# Reading a Nanobody Interface, One Change at a Time

The surface in question is a face of a helical protein, and it has two characters at once. Greasy side chains (leucine, valine, isoleucine, phenylalanine) form patches along the helices, while glutamates, lysines, an arginine and an aspartate stand around them. A binder here has to cover the grease and live with the charge. The target is a four-helix bundle protein from bacteria, and the binder is a nanobody, numbered sequentially along the chain shown.

Structures and outcomes alike are computed, not measured: each verdict on binding is a prediction taken from a model's own judgement of the interface.

Target sequence: MKDFRELKCWQACRELQLFVVKKVVPLLPKEEKYRLVDQIVRAARSTTANIAEGYGRYHYLDNAKFCSNSRGSSYEVLDRLQAARDEELISEETFKEGEVLVWDAVKITNGYMNYLKKAKDPNA

Starting binder sequence: QVQLQESGGGLVQAGGSLRLSCAASGNSISFYTMGWYRQAPGKEREFVAAIYILGDTLYADSVKGRFTISRDNAKNTVYLQMNSLKPEDTAVYYCASSVGEYWGQGTQVTVSS

The two are predicted to dock like this:
């Protein structure tokens, strides 16, 4: 494994981040730029950023803590997508696309966290 | 970075079937959400189907039950099986990764009535 970009959890989070930035944001009204847009983009970017930062940590359990933060940000994206759907700013189809991406990010991140918590840490 | 090349388009009668292929190179498709989009003349490109990193699939309502997306990671190829084709399915079909970060050149599907 060459770096964090080969991690499946990072890749899943990246797919979620790209979906938010490339598909969801263009659908949102301009008046939401400093409200819903800002909230969901920050949460989406935090999903990948936390995986990358955790990867740079010396201890596996520190890494797992950042992965937990990434998972929390994935749930925040889901909440903001639900708000966008409830306010009829995105279609149900777009919401379902995002929901699959969020659950993939959560599931794969959980698997990686379990590995970090159970594996013998060469730095421990 | 991934390069995508579609094939398998053509002319088919309504009710018929086609299978589109999307050969990928430059990176493994297992790292990306892969999808099919289509664009009819004078219309915006629309979502058709996606297959996600864990293998879950999603379809546009207009094609659900008729189209099936699949992938073969060993061949680095994504497929779209299109059954019960209708004239309304006539379009250029594009393979895409990561919600359109990378696009193929497109393949024409024409469904005659």
């Amino acid at each position: 494994m060459k770096d964090f970009r080969e991690l499946k959890c990072w890749q899943a989070c990246r797919e979620l981040q790209l979906f938010v930035v490339k598909k969801v944001v263009p659908l949102l009204p301009k008046e939401e730029k400093y409200r819903l847009v800002d909230q969901i983009v920050r949460a989406a970017r935090s999903t990948t950023a936390n995986i990358a930062e955790g990867y740079g940590r010396y201890h596996y359990l520190d890494n797992a803590k950042f992965c937990s933060n990434s998972r929390g940000s994935s749930y925040e994206v889901l909440d903001r997508l639900q708000a966008a759907r409830d306010e009829e700013l995105i279609s149900e189809e777009t919401f379902k696309e995002g929901e699959v991406l969020v659950w993939d990010a959560v599931k794969i991140t959980n698997g990686y966290m379990n590995y970090l918590k159970k594996a013998k840490d060469p730095n421990a | 970075q991934v390069q995508l090349q579609e094939s398998g388009g053509g002319l088919v009668q309504a009710g018929g079937s086609l299978r589109l292929s999307c050969a990928a190179s430059g990176n493994s498709i297992s790292f990306y959400t892969m999808g099919w989009y289509r664009q009819a003349p004078g219309k915006e490109r629309e979502f058709v189907a996606a297959i996600y990193i864990l293998g879950d699939t999603l379809y546009a309502d207009s094609v659900k039950g008729r189209f099936t997306i699949s992938r073969d990671n060993a061949k680095n190829t994504v497929y779209l099986q299109m059954n019960s084709l209708k004239p309304e399915d006539t379009a250029v079909y594009y393979c895409a990764s990561s919600v359109g970060e990378y696009w193929g050149q497109g393949t024409q599907v024409t469904v005659s009535s």

In the starting model, the first loop of the binder places Phe31 against the target's Gln11, and Thr33 hydrogen-bonds to the target's Glu15. In the second loop, Tyr52, Ile53, Leu54 and Leu58 lie along the target's helices. In the third, Ser98 hydrogen-bonds to the target's Glu15, Val99 touches the target's Phe19 and Lys23, and Glu101 forms a salt bridge with the target's Arg14. Each mutant below is compared with the reference, meaning the best design so far.

## 1. Valine 99 to tyrosine

Problem: In which direction does affinity for the target move when valine 99, in the binder's third loop, becomes tyrosine?

Solution: Upward, by prediction, and the mutant becomes the reference. Val99 reaches only the target's Phe19 and Lys23. Tyr99 spreads over the target's Leu18, Phe19, Lys22, Glu97 and Leu101, and hydrogen-bonds to Glu97. The likely reason is size plus mixed character: a large aromatic ring covers more grease, and its hydroxyl suits a charged neighbour. Nearby, the binder's Tyr52 also gains a hydrogen bond to the target's Glu97.

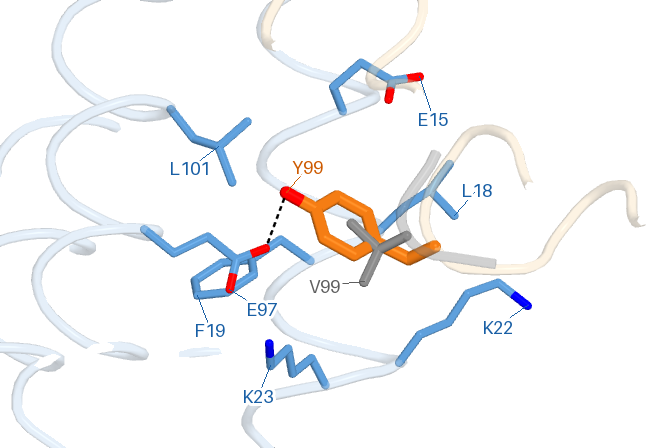
Valine 99 to tyrosine, with the old side chain in gray, the new one in orange and target residues, including Phe19, Lys22, Glu97 and Leu101, in blue. Throughout, dashed lines are the polar contacts of just the one model drawn; a bond that most other predictions lack is treated as absent in the text.

## 2. Isoleucine 53 to leucine

Problem: Might the mutant with isoleucine 53 changed to leucine, in the binder's second loop, be expected to bind the target more poorly?

Solution: No; better binding is predicted, and this change is carried forward. Ile53 sits against the target's Ala12 and Glu15. Leu53 keeps Ala12 and swaps Glu15 for the target's Ile108. The two side chains are equally greasy and the same size, differing only in shape, and a few contacts are lost nearby. The contacts alone don't fully explain the gain.

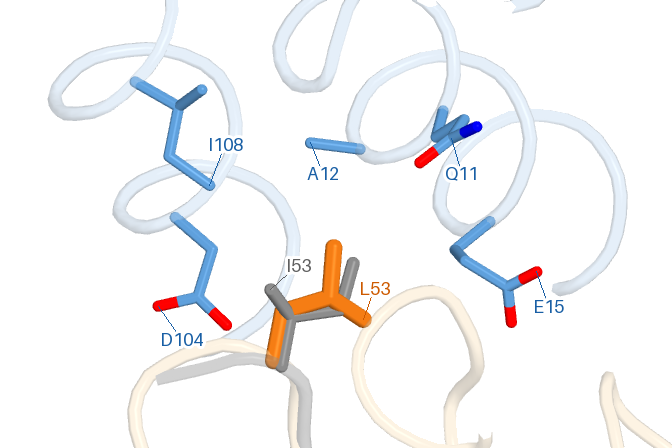
Isoleucine 53 to leucine, beside the target's Ala12, Glu15 and Ile108.

## 3. Glutamate 101 to aspartate

Problem: Will the target be bound less tightly after glutamate 101, in the binder's third loop, becomes aspartate?

Solution: No, about equally tightly, according to the model; the reference stays as it was. Glu101 forms a salt bridge with the target's Arg14. Asp101 keeps that bridge and adds one to the target's Lys22. Both side chains are acidic, so the shorter one can probably do much the same job, and the extra bridge brings no visible benefit.

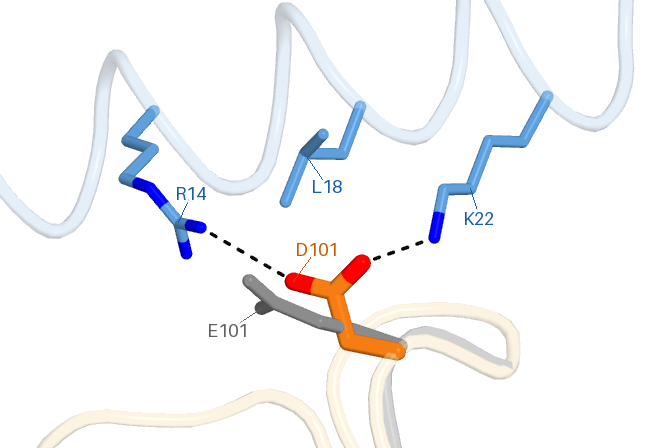
Glutamate 101 to aspartate, with the target's Arg14, Leu18 and Lys22.

## 4. Tyrosine 52 to asparagine

Problem: Thinking about changing tyrosine 52 to asparagine in the binder's second loop. Worth it?

Solution: Probably not; binding is predicted to fall a long way, and the change is dropped. In the reference, Tyr52 lies against the target's Glu97, Val100 and Leu101 and hydrogen-bonds to Glu97. For Asn52 the model settles on no reliable placement. Asparagine is small and polar and has no ring, so it probably cannot cover the target's valine and leucine.

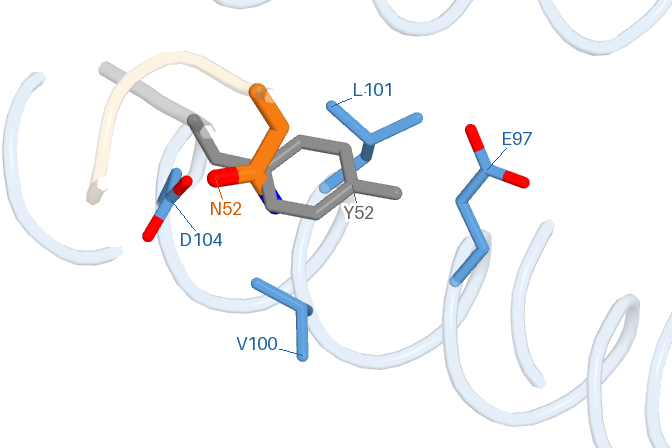
Tyrosine 52 to asparagine, near the target's Glu97, Val100, Leu101 and Asp104.

## 5. Glutamate 101 to glutamine

Problem: Is glutamate 101 to glutamine a neutral change as far as binding goes?

Solution: Yes, as good as neutral by prediction, and the reference is kept. The salt bridge to the target's Arg14 disappears, and Gln101 rests on the target's Lys22 instead. Glutamine is nearly the same size as glutamate but uncharged, so the bridge seems to contribute little here. Other contacts shift too, some gained and some lost, including the hydrogen bond from the binder's Tyr99 to the target's Glu97.

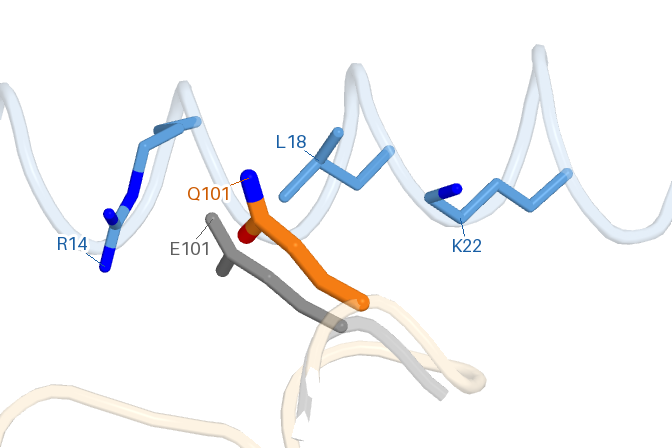
Glutamate 101 to glutamine, with the target's Arg14, Leu18 and Lys22.

## 6. Serine 98 to aspartate

Problem: True or false: changing serine 98 to aspartate, in the binder's third loop, strengthens binding to the target.

Solution: False; binding is predicted to become much weaker, and the reference stands. Ser98 hydrogen-bonds to the target's Glu15. With Asp98 the model finds no dependable arrangement. Aspartate is larger than serine and also brings a negative charge towards a glutamate; either could be to blame, and this mutant cannot separate them.

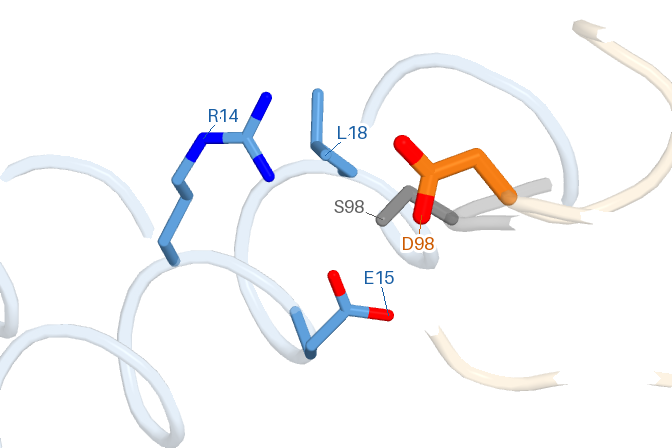
Serine 98 to aspartate, with the target's Arg14, Glu15 and Leu18.

## 7. Tyrosine 52 to tryptophan

Problem: Which way does affinity for the target move with tyrosine 52 to tryptophan?

Solution: Downward, and steeply, in the model's estimate; the change is not kept. Tyr52's contacts with the target's Glu97, Val100 and Leu101 give way to an uncertain pose. Tryptophan is aromatic, so a ring by itself is not enough. Its greater bulk may be more than this spot accepts.

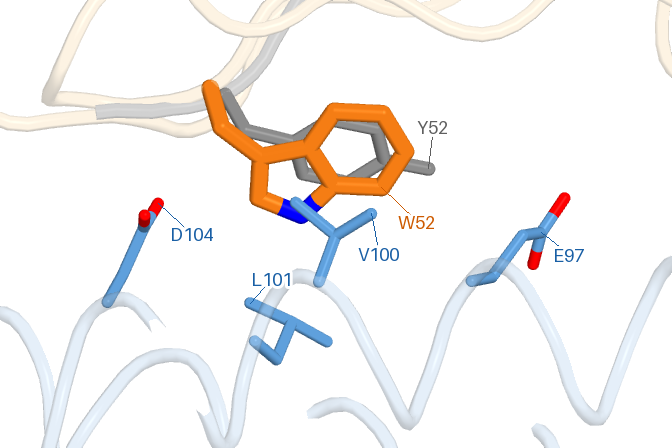
Tyrosine 52 to tryptophan, near the target's Glu97, Val100, Leu101 and Asp104.

## 8. Serine 98 to asparagine

Problem: Might the mutant with serine 98 changed to asparagine be expected to bind the target more poorly?

Solution: Yes, far more poorly, and the reference is unchanged. The hydrogen bond from Ser98 to the target's Glu15 is replaced by no trustworthy placement. Asparagine is about as large as aspartate but uncharged, so charge cannot be the whole story at this position. Size remains a plausible cause.

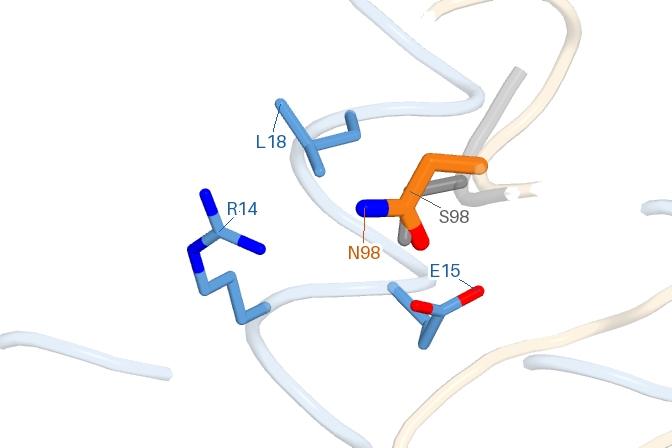
Serine 98 to asparagine, with the target's Arg14, Glu15 and Leu18.

## 9. Serine 98 to histidine

Problem: Will the target be bound less tightly after serine 98 becomes histidine?

Solution: Yes, much less tightly, by prediction; the change is set aside. His98 holds no lasting contact with the target, so the link to Glu15 is gone. The binder's Tyr52 also loses its contacts with the target's Glu97, while the binder's Glu101 picks up a salt bridge with the target's Lys22. Histidine is bulkier than serine, which again fits a site with little room.

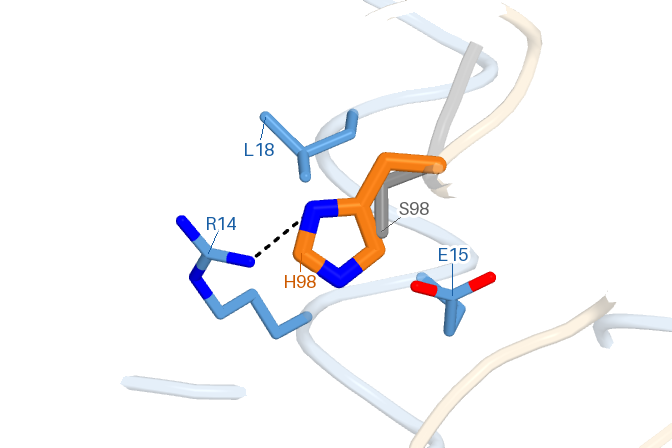
Serine 98 to histidine, with the target's Arg14, Glu15 and Leu18.

## 10. Tyrosine 52 to lysine

Problem: Would tyrosine 52 to lysine be worth making in the binder?

Solution: Probably not; a large fall in binding is predicted, and the reference holds. A positive charge might look attractive beside the target's Glu97, but the model gives Lys52 no reliable pose. Lysine has no aromatic ring to lay over the target's Val100 and Leu101, and that probably outweighs any attraction.

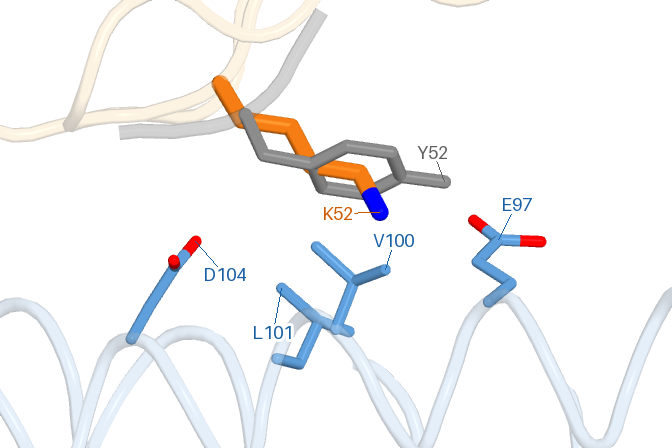
Tyrosine 52 to lysine, near the target's Glu97, Val100, Leu101 and Asp104.

## 11. Tyrosine 52 to phenylalanine

Problem: Is tyrosine 52 to phenylalanine a neutral change for binding?

Solution: No, it is predicted to be beneficial, and the mutant becomes the reference. Phe52 keeps the contacts with the target's Glu97, Val100 and Leu101 but gives up the hydrogen bond to Glu97. The ring is the same size without its polar hydroxyl, so greasy cover seems to matter more here than that bond.

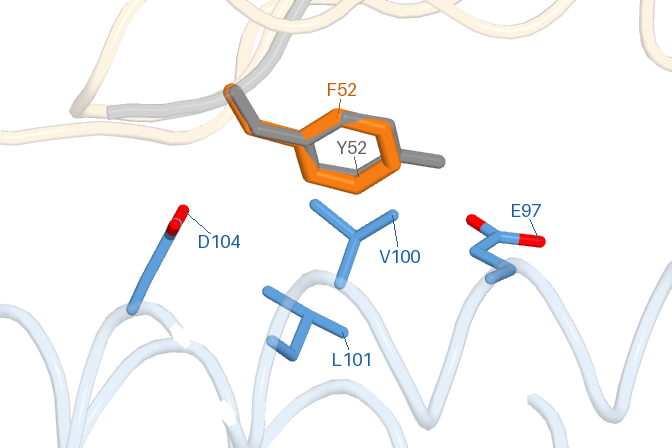
Tyrosine 52 to phenylalanine, near the target's Glu97, Val100, Leu101 and Asp104.

## 12. Leucine 54 to valine

Problem: True or false: leucine 54 to valine, in the binder's second loop, strengthens binding to the target.

Solution: False; binding is predicted to weaken, and the reference stays. Leu54 touches the target's Asp104, Lys107 and Ile108, whereas Val54 reaches only Ile108. Valine is equally greasy but smaller, so lost reach is the likely reason.

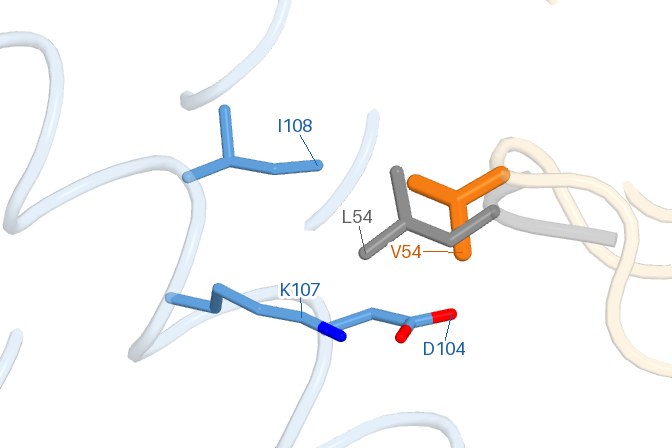
Leucine 54 to valine, with the target's Asp104, Lys107 and Ile108.

## 13. Tyrosine 99 to proline

Problem: In which direction does affinity for the target go with tyrosine 99 to proline?

Solution: Downward, by a large predicted margin, and the change is dropped. Tyr99 covers the target's Phe19, Lys22, Lys23, Glu97 and Leu101 and hydrogen-bonds to Glu97; Pro99 has no confident placement. Proline is small, lacks the aromatic ring and stiffens the backbone, any of which could contribute.

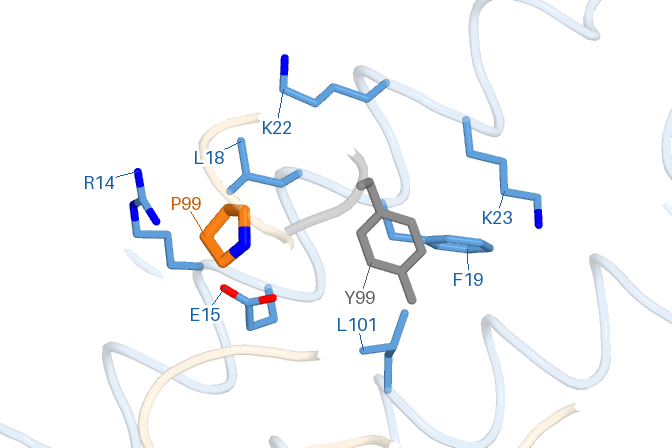
Tyrosine 99 to proline, the mutant laid onto the earlier design's pose, with target residues including Phe19, Lys22, Lys23 and Leu101.

## 14. Phenylalanine 31 to arginine

Problem: Might the mutant with phenylalanine 31 changed to arginine, in the binder's first loop, be expected to bind more poorly?

Solution: No; it should bind better, and it becomes the reference. Phe31 touches only the target's Gln11. Arg31 keeps that contact and adds a salt bridge with the target's Glu6. A positive charge meeting a negative one is the probable source of the gain.

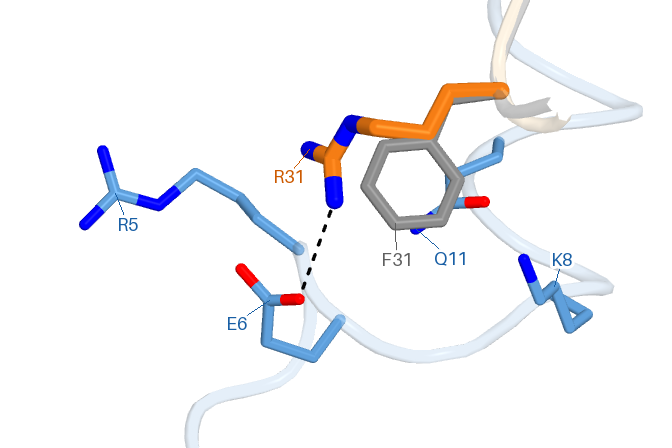
Phenylalanine 31 to arginine, with the target's Arg5, Glu6, Lys8 and Gln11.

## 15. Tyrosine 59 to tryptophan

Problem: Will the target be bound less tightly after tyrosine 59, in the binder's second loop, becomes tryptophan?

Solution: No, about equally tightly, as modelled, and the reference is kept. Both Tyr59 and Trp59 only graze the target's Glu93. A residue at the margin has little to gain or lose from a larger ring.

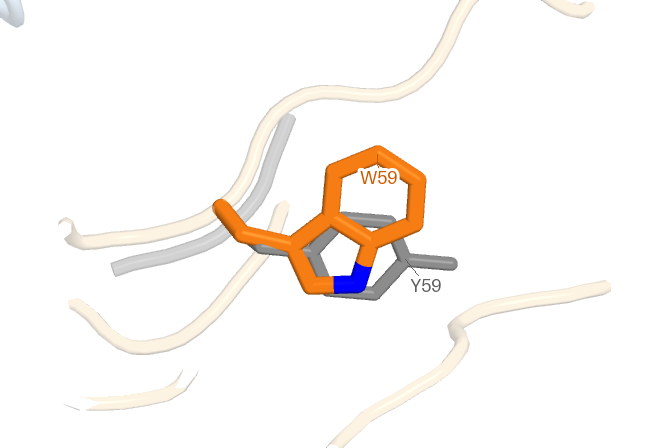
Tyrosine 59 to tryptophan, with no target residue close enough to be drawn.

## 16. Tyrosine 99 to arginine

Problem: Tyrosine 99 to arginine is on the table for the binder. Worth it?

Solution: Probably not; binding is predicted to fall sharply, and the reference stands. Arg99 does form a salt bridge with the target's Glu97 and still touches the target's Phe19, but it loses Leu101 and sits close to the target's Lys23, a like charge. Lost aromatic cover and that repulsion probably cost more than the bridge returns.

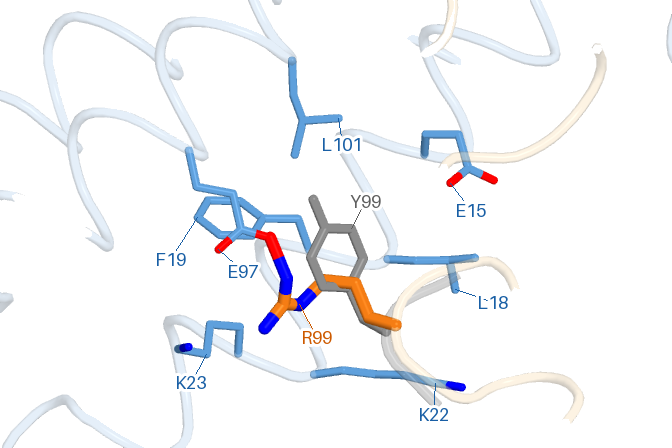
Tyrosine 99 to arginine, with target residues including Phe19, Lys22, Lys23, Glu97 and Leu101.

## The best design

The overall best is the reference from mutant 14, which carries four changes: valine 99 to tyrosine, isoleucine 53 to leucine, tyrosine 52 to phenylalanine and phenylalanine 31 to arginine. It is predicted to bind far better than the start.

Final binder sequence: QVQLQESGGGLVQAGGSLRLSCAASGNSISRYTMGWYRQAPGKEREFVAAIFLLGDTLYADSVKGRFTISRDNAKNTVYLQMNSLKPEDTAVYYCASSYGEYWGQGTQVTVSS

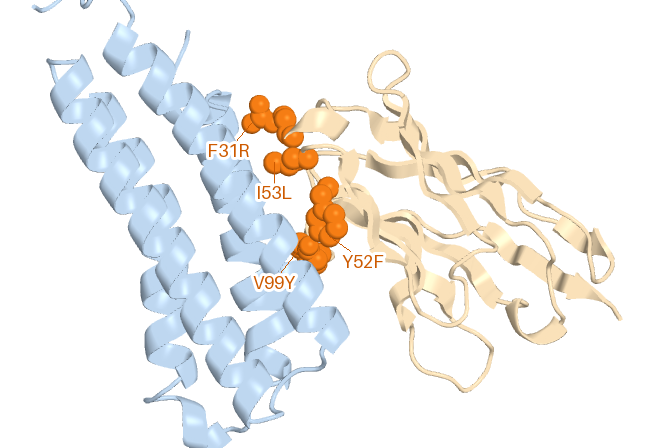
The whole final complex, target in pale blue and binder in pale orange, with the side chains that differ from the start as orange spheres.

## What this target wants from a binder

The predictions favor greasy cover at the centre and charge at the edge. Binder position 52 wants a ring of phenylalanine's size over the target's Val100 and Leu101; tyrosine serves less well, and asparagine, lysine and tryptophan are to be avoided. Position 99 favors tyrosine over valine, while proline and arginine fare badly. Position 54 prefers leucine to the shorter valine, and position 53 prefers leucine to isoleucine, for reasons the contacts leave open.

Position 98 should stay serine: all three larger replacements are predicted to do great harm. At position 31, arginine suits the target's Glu6. Position 101 is tolerant, since losing its charge changes little, and position 59 seems too marginal to matter, at least for tryptophan. Thr33, which hydrogen-bonds to the target's Glu15, is never varied, so its importance remains untested.

The broader lesson is to judge a charge by its surroundings. Arginine helps at position 31, where it adds a bridge and keeps the existing contact, but not at position 99, where it displaces a ring that covers the target's greasy patch.